# Substitutions in an antibody Fv designed against the VAMP7A longin domain

The target was the longin domain of vesicle-associated membrane protein 7A from Dictyostelium discoideum.

Target sequence: ILYACVSYKGVCLVEHKIANGNFIDLARRLITKIPPTSKKIYTSENHNFHYISENDLAFLCLCHEKLGVQIPSEFLSDIRQQFIRSYGQSFSQNSPTATYDPFIRVL

Starting Fv, numbered sequentially along each chain: VH: QVQLVQSGAEVKKPGSSVKVSCKASGGSLDDYSIHWVRQAPGQGLEWIGRILPINGKTNYNQKFKGRATITADKSTSTAYMELSSLRSEDTAVYYCARVDLETPGLFDYWGQGTLVTVSS VL: QIQLTQSPSSLSASVGDRVTITCSASSSIFFIYWYQQKPGKAPKAWIYYDDILESGVPSRFSGSGSGTDYTLTISSLQPEDFATYYCQQDEDNIYTFGGGTKVEIK

Here is the predicted structure of the unmutated complex.
Amino acid sequence: ILYACVSYKGVCLVEHKIANGNFIDLARRLITKIPPTSKKIYTSENHNFHYISENDLAFLCLCHEKLGVQIPSEFLSDIRQQFIRSYGQSFSQNSPTATYDPFIRVL
Amino acid sequence: QVQLVQSGAEVKKPGSSVKVSCKASGGSLDDYSIHWVRQAPGQGLEWIGRILPINGKTNYNQKFKGRATITADKSTSTAYMELSSLRSEDTAVYYCARVDLETPGLFDYWGQGTLVTVSS
Amino acid sequence: QIQLTQSPSSLSASVGDRVTITCSASSSIFFIYWYQQKPGKAPKAWIYYDDILESGVPSRFSGSGSGTDYTLTISSLQPEDFATYYCQQDEDNIYTFGGGTKVEIK
């Protein structure tokens, strides 16, 4: 997993990256296009962007294509479960800076 | 500074093959994919295919699958595109272009183009 | 493979005019890319990820759209904007280009 984020209504709440570069810009643009409820993979070059969403709460990760589909799918399901357990429905696109930073350790 | 320098113009007969080279400078090929795009006179851009030099993986436009072969030599930082069974309709300028793997989808640098003329 | 249809195929406009070029995809795509090409030259990256301008691209250019319908707009056409503009997409590692839009200055 090279990058992961949690977003709500197209706004990044928390993210974790391993590599620098344009992944942040690309991820932020992808999260604005994620439907309120979805499960999909965007593939370009040697990378896959996996995402799931429900009720405008979205979980996205960037992986090398060789990691396949199974591990990223399980990762997203796991972080979604943990995020909901930690915050329930107590989250907002307008939360104070760093509100969700404790979740970085999960990502 | 990144540069893609292509081999010179070629004149070919129908039924023959052509191999165009594209030498990259300014970094490791491991950070990029190399793509081939052609443009017939007065016409638009047509993607032929790509190679990922780090592992040799290729993808082709279905129109060219079976006729186009894209390869790379990391030791010389050079990519190649070979097109076989040439026809007059293959007369075009052939470009190589690169995609930075951290900015997927964008052709950020292009070669100067190689005119390939197929005439009887 | 996803087809991109550009419209119009050519246009002629006066300096100062607002110009809009459209690119329609045969199925939904995540990102559109735009290239400028002048006669005798290789294409240049112009706009990527729908609306990000490449370095050196004048602010009179903008991109917009989502799903299947995308646009490139020049707010006030300048003589140096005479060129052909191409849209491109990259879904599933199969790249396709639109047919191009030739912009001519009256």
């Amino acid at each position: 997993i090279l990058y992961a984020c949690v977003s709500y209504k197209g706004v990044c709440l928390v993210e974790h990256k391993i590599a620098n570069g344009n992944f942040i810009d690309l991820a932020r643009r992808l999260i604005t296009k994620i439907p309120p409820t979805s499960k999909k993979i965007y593939t370009s070059e040697n990378h896959n962007f996996h995402y799931i969403s429900e009720n405008d709460l979205a979980f996205l990760c960037l992986c090398h294509e060789k990691l396949g589909v199974q591990i990223p799918s399980e990762f997203l399901s796991d972080i979604r479960q943990q995020f909901i357990r930690s915050y329930g429905q107590s989250f907002s696109q307008n939360s104070p800076t760093a509100t969700y930073d404790p979740f970085i350790r999960v990502l | 500074q990144v540069q893609l320098v292509q081999s010179g113009a070629e004149v070919k007969k129908p039924g023959s093959s052509v191999k165009v080279s594209c030498k990259a400078s300014g970094g490791s090929l491991d950070d990029y994919s190399i793509h081939w795009v052609r443009q017939a006179p007065g016409q638009g851009l047509e993607w032929i295919g790509r190679i990922l030099p780090i592992n040799g993986k290729t993808n082709y436009n279905q129109k060219f699958k079976g006729r186009a072969t894209i390869t790379a030599d990391k030791s010389t930082s050079t990519a190649y595109m070979e097109l076989s069974s040439l026809r007059s309709e293959d007369t075009a300028v052939y470009y190589c272009a690169r995609v930075d793997l951290e900015t997927p989808g964008l052709f950020d640098y292009w070669g100067q183009g190689t005119l390939v003329t197929v005439s009887s | 493979q996803i087809q991109l249809t550009q419209s119009p195929s050519s246009l002629s406009a006066s300096v100062g005019d607002r110009v809009t070029i459209t690119c329609s995809a045969s199925s939904s795509i995540f990102f559109i890319y735009w290239y400028q090409q002048k006669p005798g030259k290789a294409p240049k990256a112009w706009i990527y990820y729908d609306d990000i301008l490449e370095s050196g691209v004048p602010s009179r250019f903008s991109g917009s759209g989502s799903g299947t319908d995308y646009t490139l707009t020049i707010s006030s056409l300048q003589p140096e904007d005479f060129a052909t503009y191409y849209c491109q997409q990259d879904e599933d590692n199969i790249y396709t280009f639109g047919g191009g839009t030739k912009v001519e200055i009256k």

All structures and effects on binding were computational predictions, not measurements.

## Variant 1

VH glutamate 102 was changed to histidine, and VL phenylalanine 30 to aspartate. The glutamate (CDR-H3) had rested against target Phe23; the phenylalanine (CDR-L1) had contacted target Leu30, Lys33, Lys40, Tyr42 and Tyr51. The pair appeared beneficial to predicted binding, and this variant became the working design.

VL Asp30 kept a backbone hydrogen bond to target Lys33 and added a salt bridge to Lys40 and a hydrogen bond to Tyr51. VH His102 lay against target Asn22. A carboxylate plausibly suited the lysine-flanked site better than a phenyl ring, although the two substitutions were not tested separately.

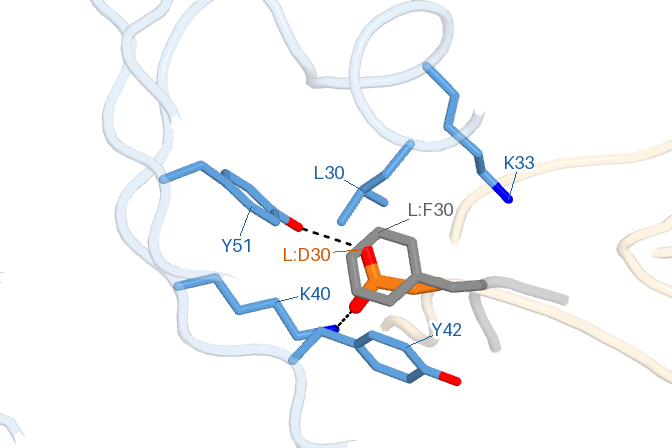
VL phenylalanine 30 (gray) to aspartate (orange), with target Leu30, Lys33, Lys40, Tyr42 and Tyr51 (blue). These views use one predicted model apiece and draw its polar contacts as dashes; the text follows the consensus of the predictions, so the two can differ.

## Variant 2

VL aspartate 92 (CDR-L3), which grazed target Ile41 and Thr43, was changed to asparagine. The prediction was that binding would be essentially untouched, and the working design was kept. Asparagine made the same marginal contacts, suggesting that the charge mattered little here.

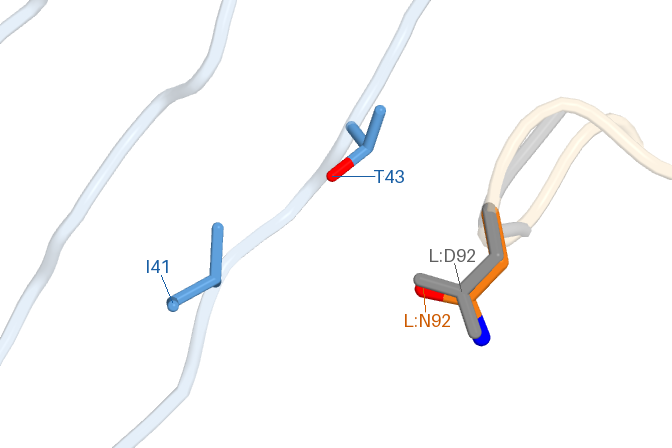
VL aspartate 92 to asparagine, with target Ile41 and Thr43.

## Variant 3

VH histidine 102 was changed to threonine, and VL glutamate 91 to phenylalanine. The histidine had contacted target Asn22, and the glutamate (CDR-L3) had formed a salt bridge with target Lys40. This variant was predicted to bind far more weakly than the working design and was set aside.

VH Thr102 met target Gly21 and Phe23, but VL Phe91 found no stable partner, and VL Asp30 lost its hydrogen bond to target Tyr51 and some packing. Disruption of the acidic pair around target Lys40 was a likely cause, though threonine may have contributed.

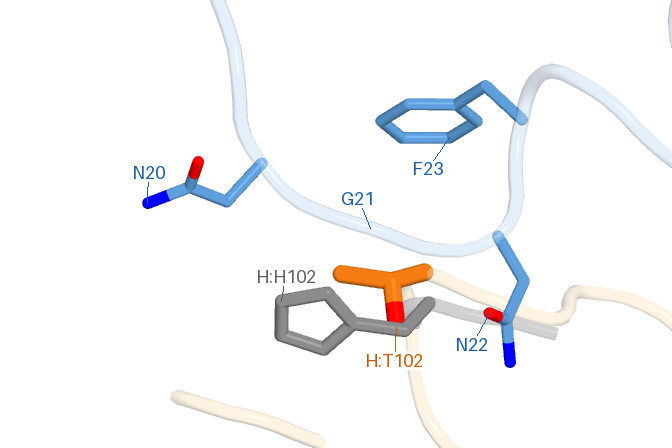
VH histidine 102 to threonine, with the earlier binder superposed on the new pose, near target Asn20, Gly21, Asn22 and Phe23.

## Variant 4

VL phenylalanine 31 was changed to tyrosine, and VL aspartate 51 to glutamate. The phenylalanine (CDR-L1) had nestled among target Leu26, Arg29, Leu30 and Tyr42, while the aspartate (CDR-L2) had paired with target Arg29. The substitutions appeared highly detrimental to predicted binding and were not retained.

The Fv could not be placed reliably, so contacts offered no explanation. Both changes were chemically conservative, which hinted at tight geometric demands at one or both positions.

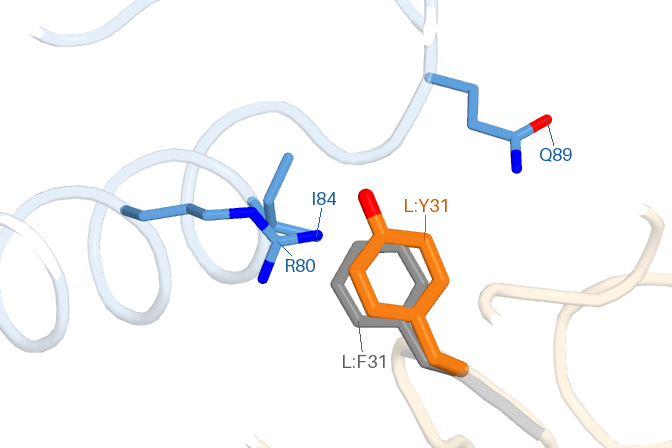
VL phenylalanine 31 to tyrosine, with the earlier binder superposed on the new pose, near target Arg80, Ile84 and Gln89.

## Variant 5

VH leucine 101 was changed to isoleucine, and VL asparagine 93 to glycine. The leucine (CDR-H3) had touched target Glu45; the asparagine (CDR-L3) had lain against target Ser44 and Glu45, hydrogen-bonding to the latter's backbone. Modelling indicated that binding would probably be compromised, and neither change was kept.

VH Ile101 still met target Glu45, whereas VL Gly93 only brushed target Thr43. Removing the side chain may have cost packing and loosened the loop, but this pair alone could not establish that.

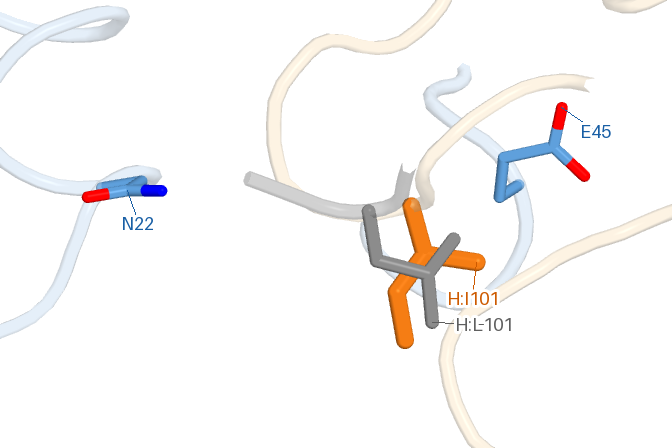
VH leucine 101 to isoleucine, with target Asn22 and Glu45.

## Variant 6

VH valine 99 was changed to lysine, and VL phenylalanine 31 to tyrosine. The valine (CDR-H3) had scarcely reached target Glu45; the phenylalanine had contacted target Leu26, Arg29, Leu30 and Tyr42. Computed binding was far weaker than for the working design, which was retained.

The loss came despite a salt bridge from VH Lys99 to target Glu45 and hydrogen bonds from VL Tyr31 to the backbone of target Leu26 and Leu30. Burying a charge or hydroxyl can cost more in lost hydration than new bonds repay. Tyrosine, shared with variant 4, was suspect but had not been isolated.

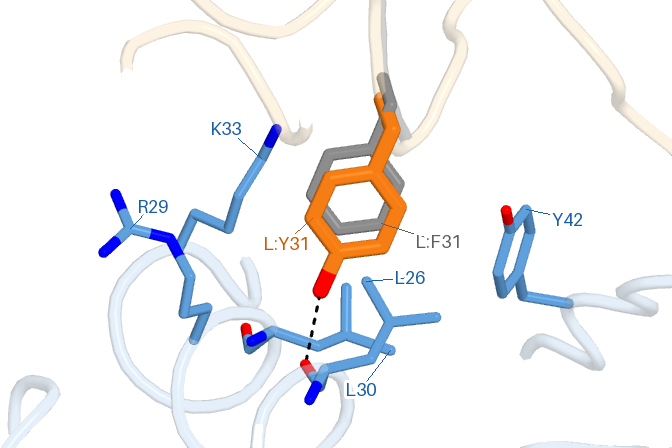
VL phenylalanine 31 to tyrosine, with target Leu26, Arg29, Leu30, Lys33 and Tyr42.

## Variant 7

VH leucine 101 was changed to isoleucine, and VL asparagine 93 to leucine. Both original residues had contacted target Glu45, and the asparagine also Ser44. The pair appeared inconsequential for predicted binding and was not adopted.

VH Ile101 preserved its contact, while VL Leu93 leaned on target Thr43 without the hydrogen bond to the Glu45 backbone. That bond therefore seemed dispensable, and the loss in variant 5 more likely reflected glycine's flexibility or lack of bulk.

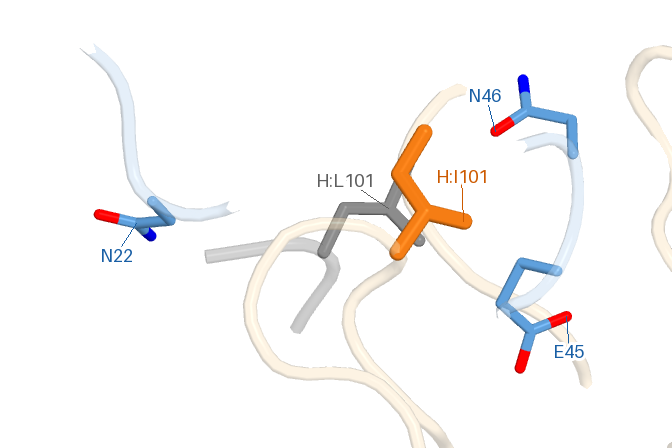
VH leucine 101 to isoleucine, with target Asn22, Glu45 and Asn46.

## Variant 8

VH proline 104 was changed to methionine, and VL aspartate 90 to valine. The proline (CDR-H3) had rested on target Phe23, and the aspartate (CDR-L3) had hydrogen-bonded to target Tyr42. Binding was expected to be severely compromised, and the variant was dropped.

VH Met104 reached target Leu26, Ser44, His47 and Phe49, but VL Val90 made only glancing contacts. The broader packing apparently could not offset losing the hydrogen bond, proline's rigidity, or both.

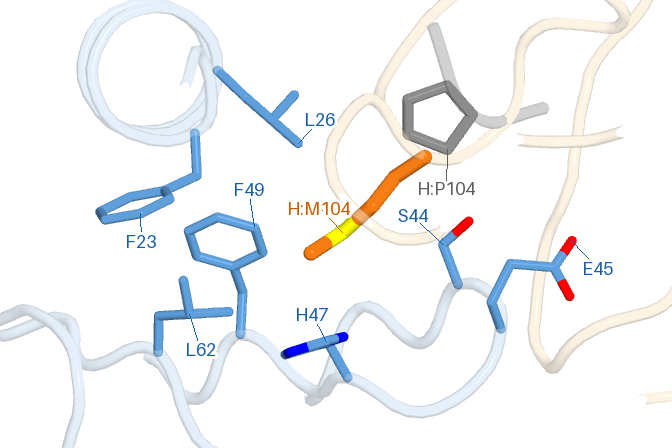
VH proline 104 to methionine, with target residues including Phe23, Leu26, Ser44, His47 and Phe49.

## Variant 9

VL phenylalanine 31, seated among target Leu26, Arg29, Leu30 and Tyr42, was changed to glutamine. This variant was predicted to bind far more weakly than the working design and was discarded. No dependable binding orientation emerged. As the only substitution, it suggested that this largely nonpolar patch needed the hydrophobic ring, which a flexible amide could not replace.

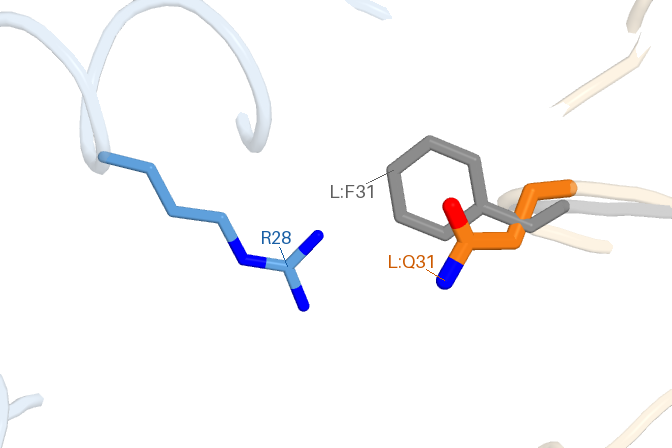
VL phenylalanine 31 to glutamine, with the earlier binder superposed on the new pose, near target Arg28.

## Variant 10

VH valine 99 and VL aspartate 30 were both changed to tyrosine. The valine had grazed target Glu45; the aspartate had bonded to target Lys33, Lys40 and Tyr51 and touched Leu30 and Tyr42. The pair appeared strongly detrimental to modelled binding and was not kept.

VH Tyr99 pressed against target Glu45. VL Tyr30 retained the hydrogen bonds, but target Lys40 lost its salt bridges to both VL positions 30 and 91, and VL Asp90 released target Tyr42. Lost charge pairing, crowding at VH position 99, or both could account for the result.

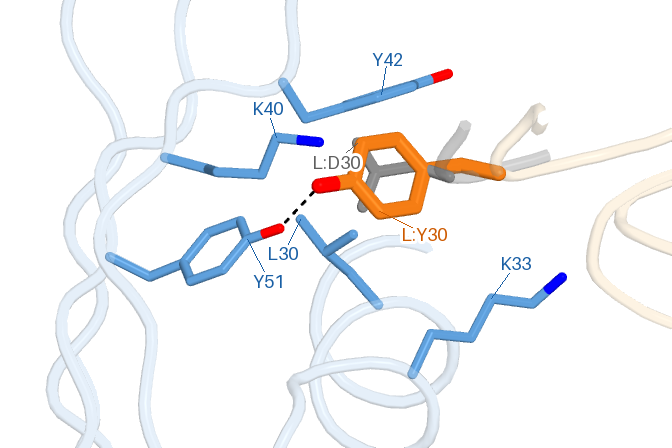
VL aspartate 30 to tyrosine, with target Leu30, Lys33, Lys40, Tyr42 and Tyr51.

## Variant 11

VL isoleucine 52 (CDR-L2), which lay against target Arg29, was changed to glutamine. Binding was predicted to be largely unaffected, so the working design stood. Glutamine maintained the contact, which apparently did not require a strictly hydrophobic side chain.

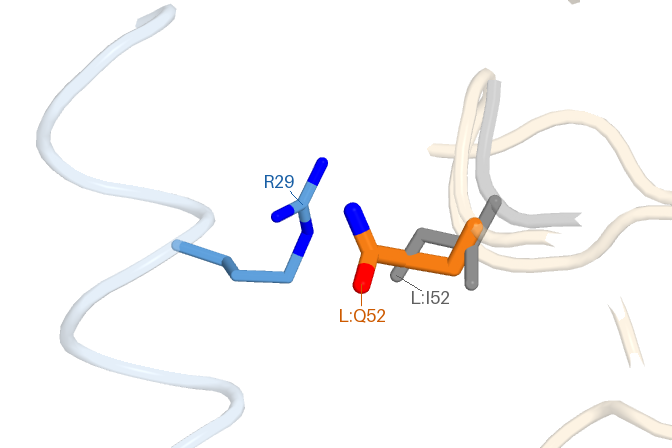
VL isoleucine 52 to glutamine, with target Arg29.

## Variant 12

VL isoleucine 29 was changed to tryptophan, and VL tyrosine 95 to histidine. The isoleucine (CDR-L1) had brushed target Lys40, and the tyrosine (CDR-L3) had hydrogen-bonded to target Glu45. This variant was computed to bind about as strongly as the working design and did not replace it.

VL Trp29 remained peripheral, and VL His95 made no persistent contact. The lost bond seemed expendable, perhaps because target Glu45 had other partners.

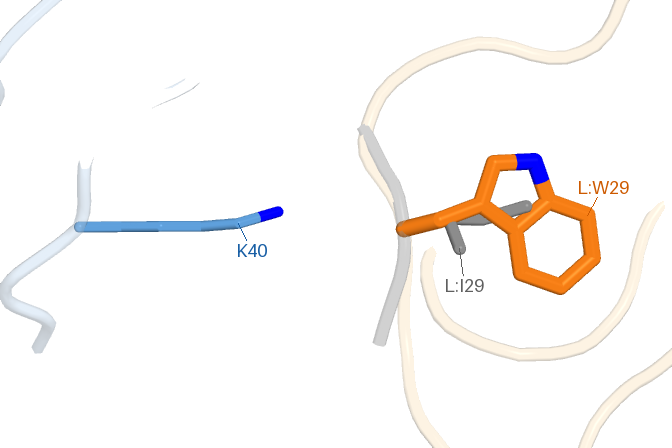
VL isoleucine 29 to tryptophan, with target Lys40.

## Variant 13

VH histidine 102 was changed back to glutamate, and VH phenylalanine 107 was changed to leucine. The histidine had contacted target Asn22; the phenylalanine, also in CDR-H3, had no lasting contact with the target. The pair appeared slightly beneficial to predicted binding and was carried forward.

VH Glu102 only skimmed target Asn22, VH Leu107 remained without a target partner, and VL Tyr95 lost its bond to target Glu45. These contacts did not explain the gain; an indirect effect on loop shape was possible.

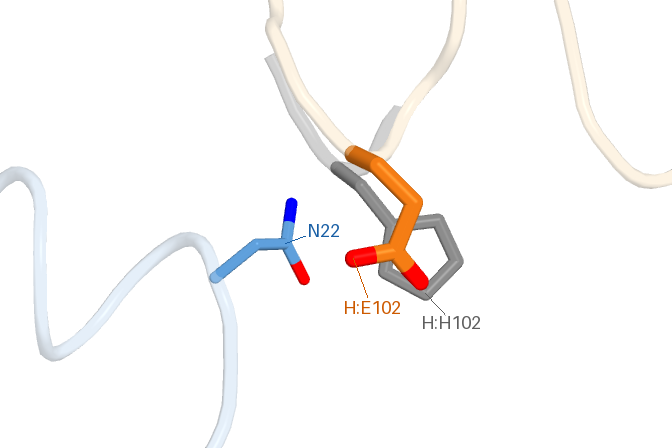
VH histidine 102 to glutamate, with target Asn22.

## Variant 14

VH serine 33 was changed to alanine, and VH leucine 101 to isoleucine. The serine (CDR-H1) had hydrogen-bonded to target Glu45, against which the leucine also lay. The model indicated that binding would probably be impaired, and the working design was retained.

Both new side chains made only faint contact with target Glu45. Because isoleucine had been tolerated in variant 7, loss of the serine hydroxyl was the likelier cause, although the backgrounds differed.

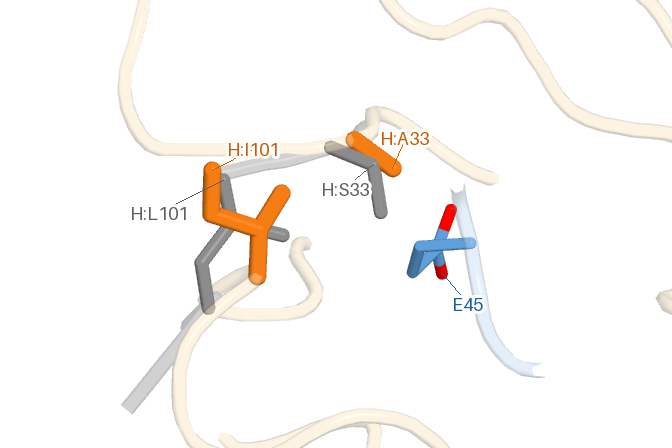
VH serine 33 to alanine and leucine 101 to isoleucine, with target Glu45.

## Variant 15

VH histidine 35 was changed to asparagine, and VL aspartate 30 to glutamate. The histidine (CDR-H1) had lightly touched target Glu45; the aspartate had engaged target Leu30, Lys33, Lys40, Tyr42 and Tyr51. Predicted binding roughly matched that of the working design, which stayed in place.

VH Asn35 had no stable target contact, while VL Glu30 reproduced the aspartate's interactions. Charge thus seemed more important than length at VL position 30.

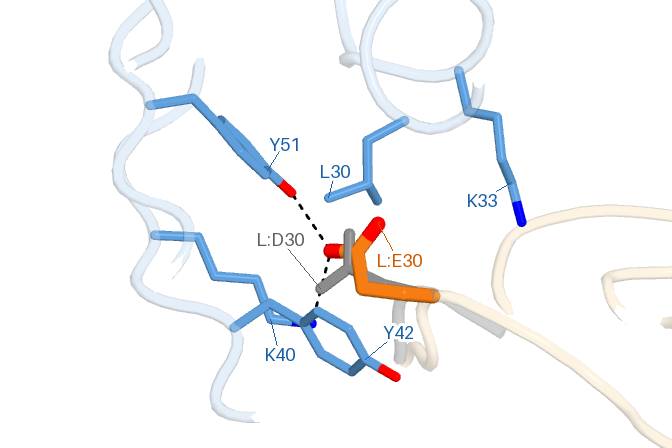
VL aspartate 30 to glutamate, with target Leu30, Lys33, Lys40, Tyr42 and Tyr51.

## Variant 16

VH valine 99, in marginal contact with target Glu45, was changed to alanine. The substitution appeared slightly beneficial to predicted binding and entered the working design. Alanine likewise only grazed target Glu45, so no new contact explained the gain. A preference for a small residue would also fit the losses in the variants carrying lysine or tyrosine here.

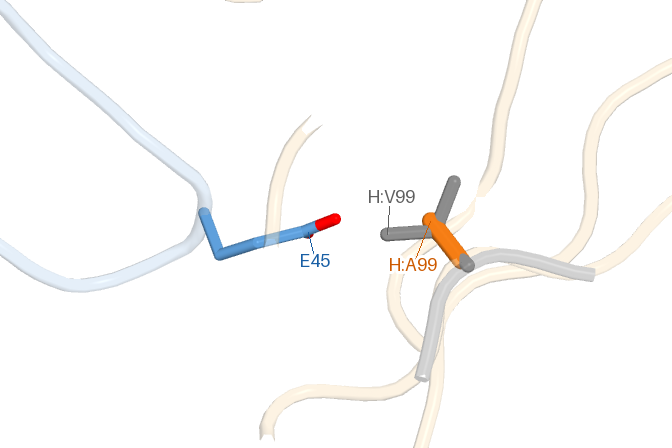
VH valine 99 to alanine, with target Glu45.

## Final design and target preferences

Variant 16 was the best design overall and was predicted to bind far better than the starting Fv. It carried VL phenylalanine 30 to aspartate, VH valine 99 to alanine and VH phenylalanine 107 to leucine.

Final sequence: VH: QVQLVQSGAEVKKPGSSVKVSCKASGGSLDDYSIHWVRQAPGQGLEWIGRILPINGKTNYNQKFKGRATITADKSTSTAYMELSSLRSEDTAVYYCARADLETPGLLDYWGQGTLVTVSS VL: QIQLTQSPSSLSASVGDRVTITCSASSSIDFIYWYQQKPGKAPKAWIYYDDILESGVPSRFSGSGSGTDYTLTISSLQPEDFATYYCQQDEDNIYTFGGGTKVEIK

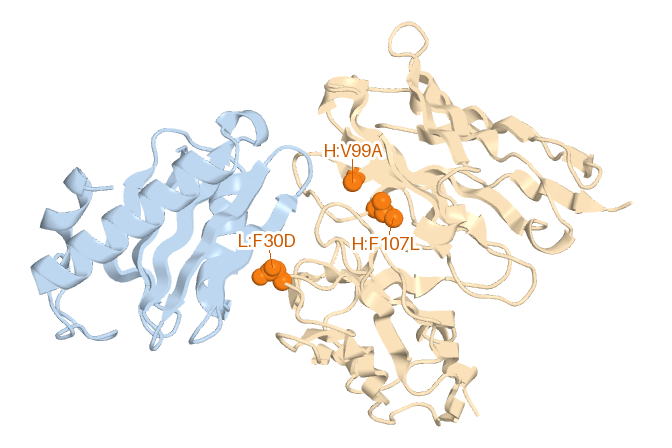
The final complex, with the target pale blue, the binder pale orange and side chains differing from the start as orange spheres.

The predictions favored a hydrophobic anchor bordered by acids on VL. The clearest requirement was VL Phe31, set against target Leu26, Arg29, Leu30 and Tyr42. Aspartate or glutamate at VL position 30 joined VL Glu91 in pairing with target Lys40, and VL Asp90 hydrogen-bonded to target Tyr42. VL Asp50 and Asp51 paired with target Lys33 and Arg29, respectively, though neither was tested alone.

On VH, the favored arrangement held target Glu45 with the Ser33 hydroxyl, the Arg50 charge and an aliphatic residue at position 101, with a small side chain at position 99. VH Pro104 covered target Phe23, and the untested VH Asn55 and Lys57 engaged target Glu65. VL positions 29, 52, 92 and 95 and VH position 35 tolerated the replacements tried.

The predictions argued against polar groups at VL position 31. On the evidence of paired substitutions, they also disfavored removing the acids at VL positions 30, 90 and 91, losing the VH Ser33 hydroxyl, placing glycine at VL position 93, or adding bulk at VH position 99. Additional contacts alone did not ensure better predicted binding.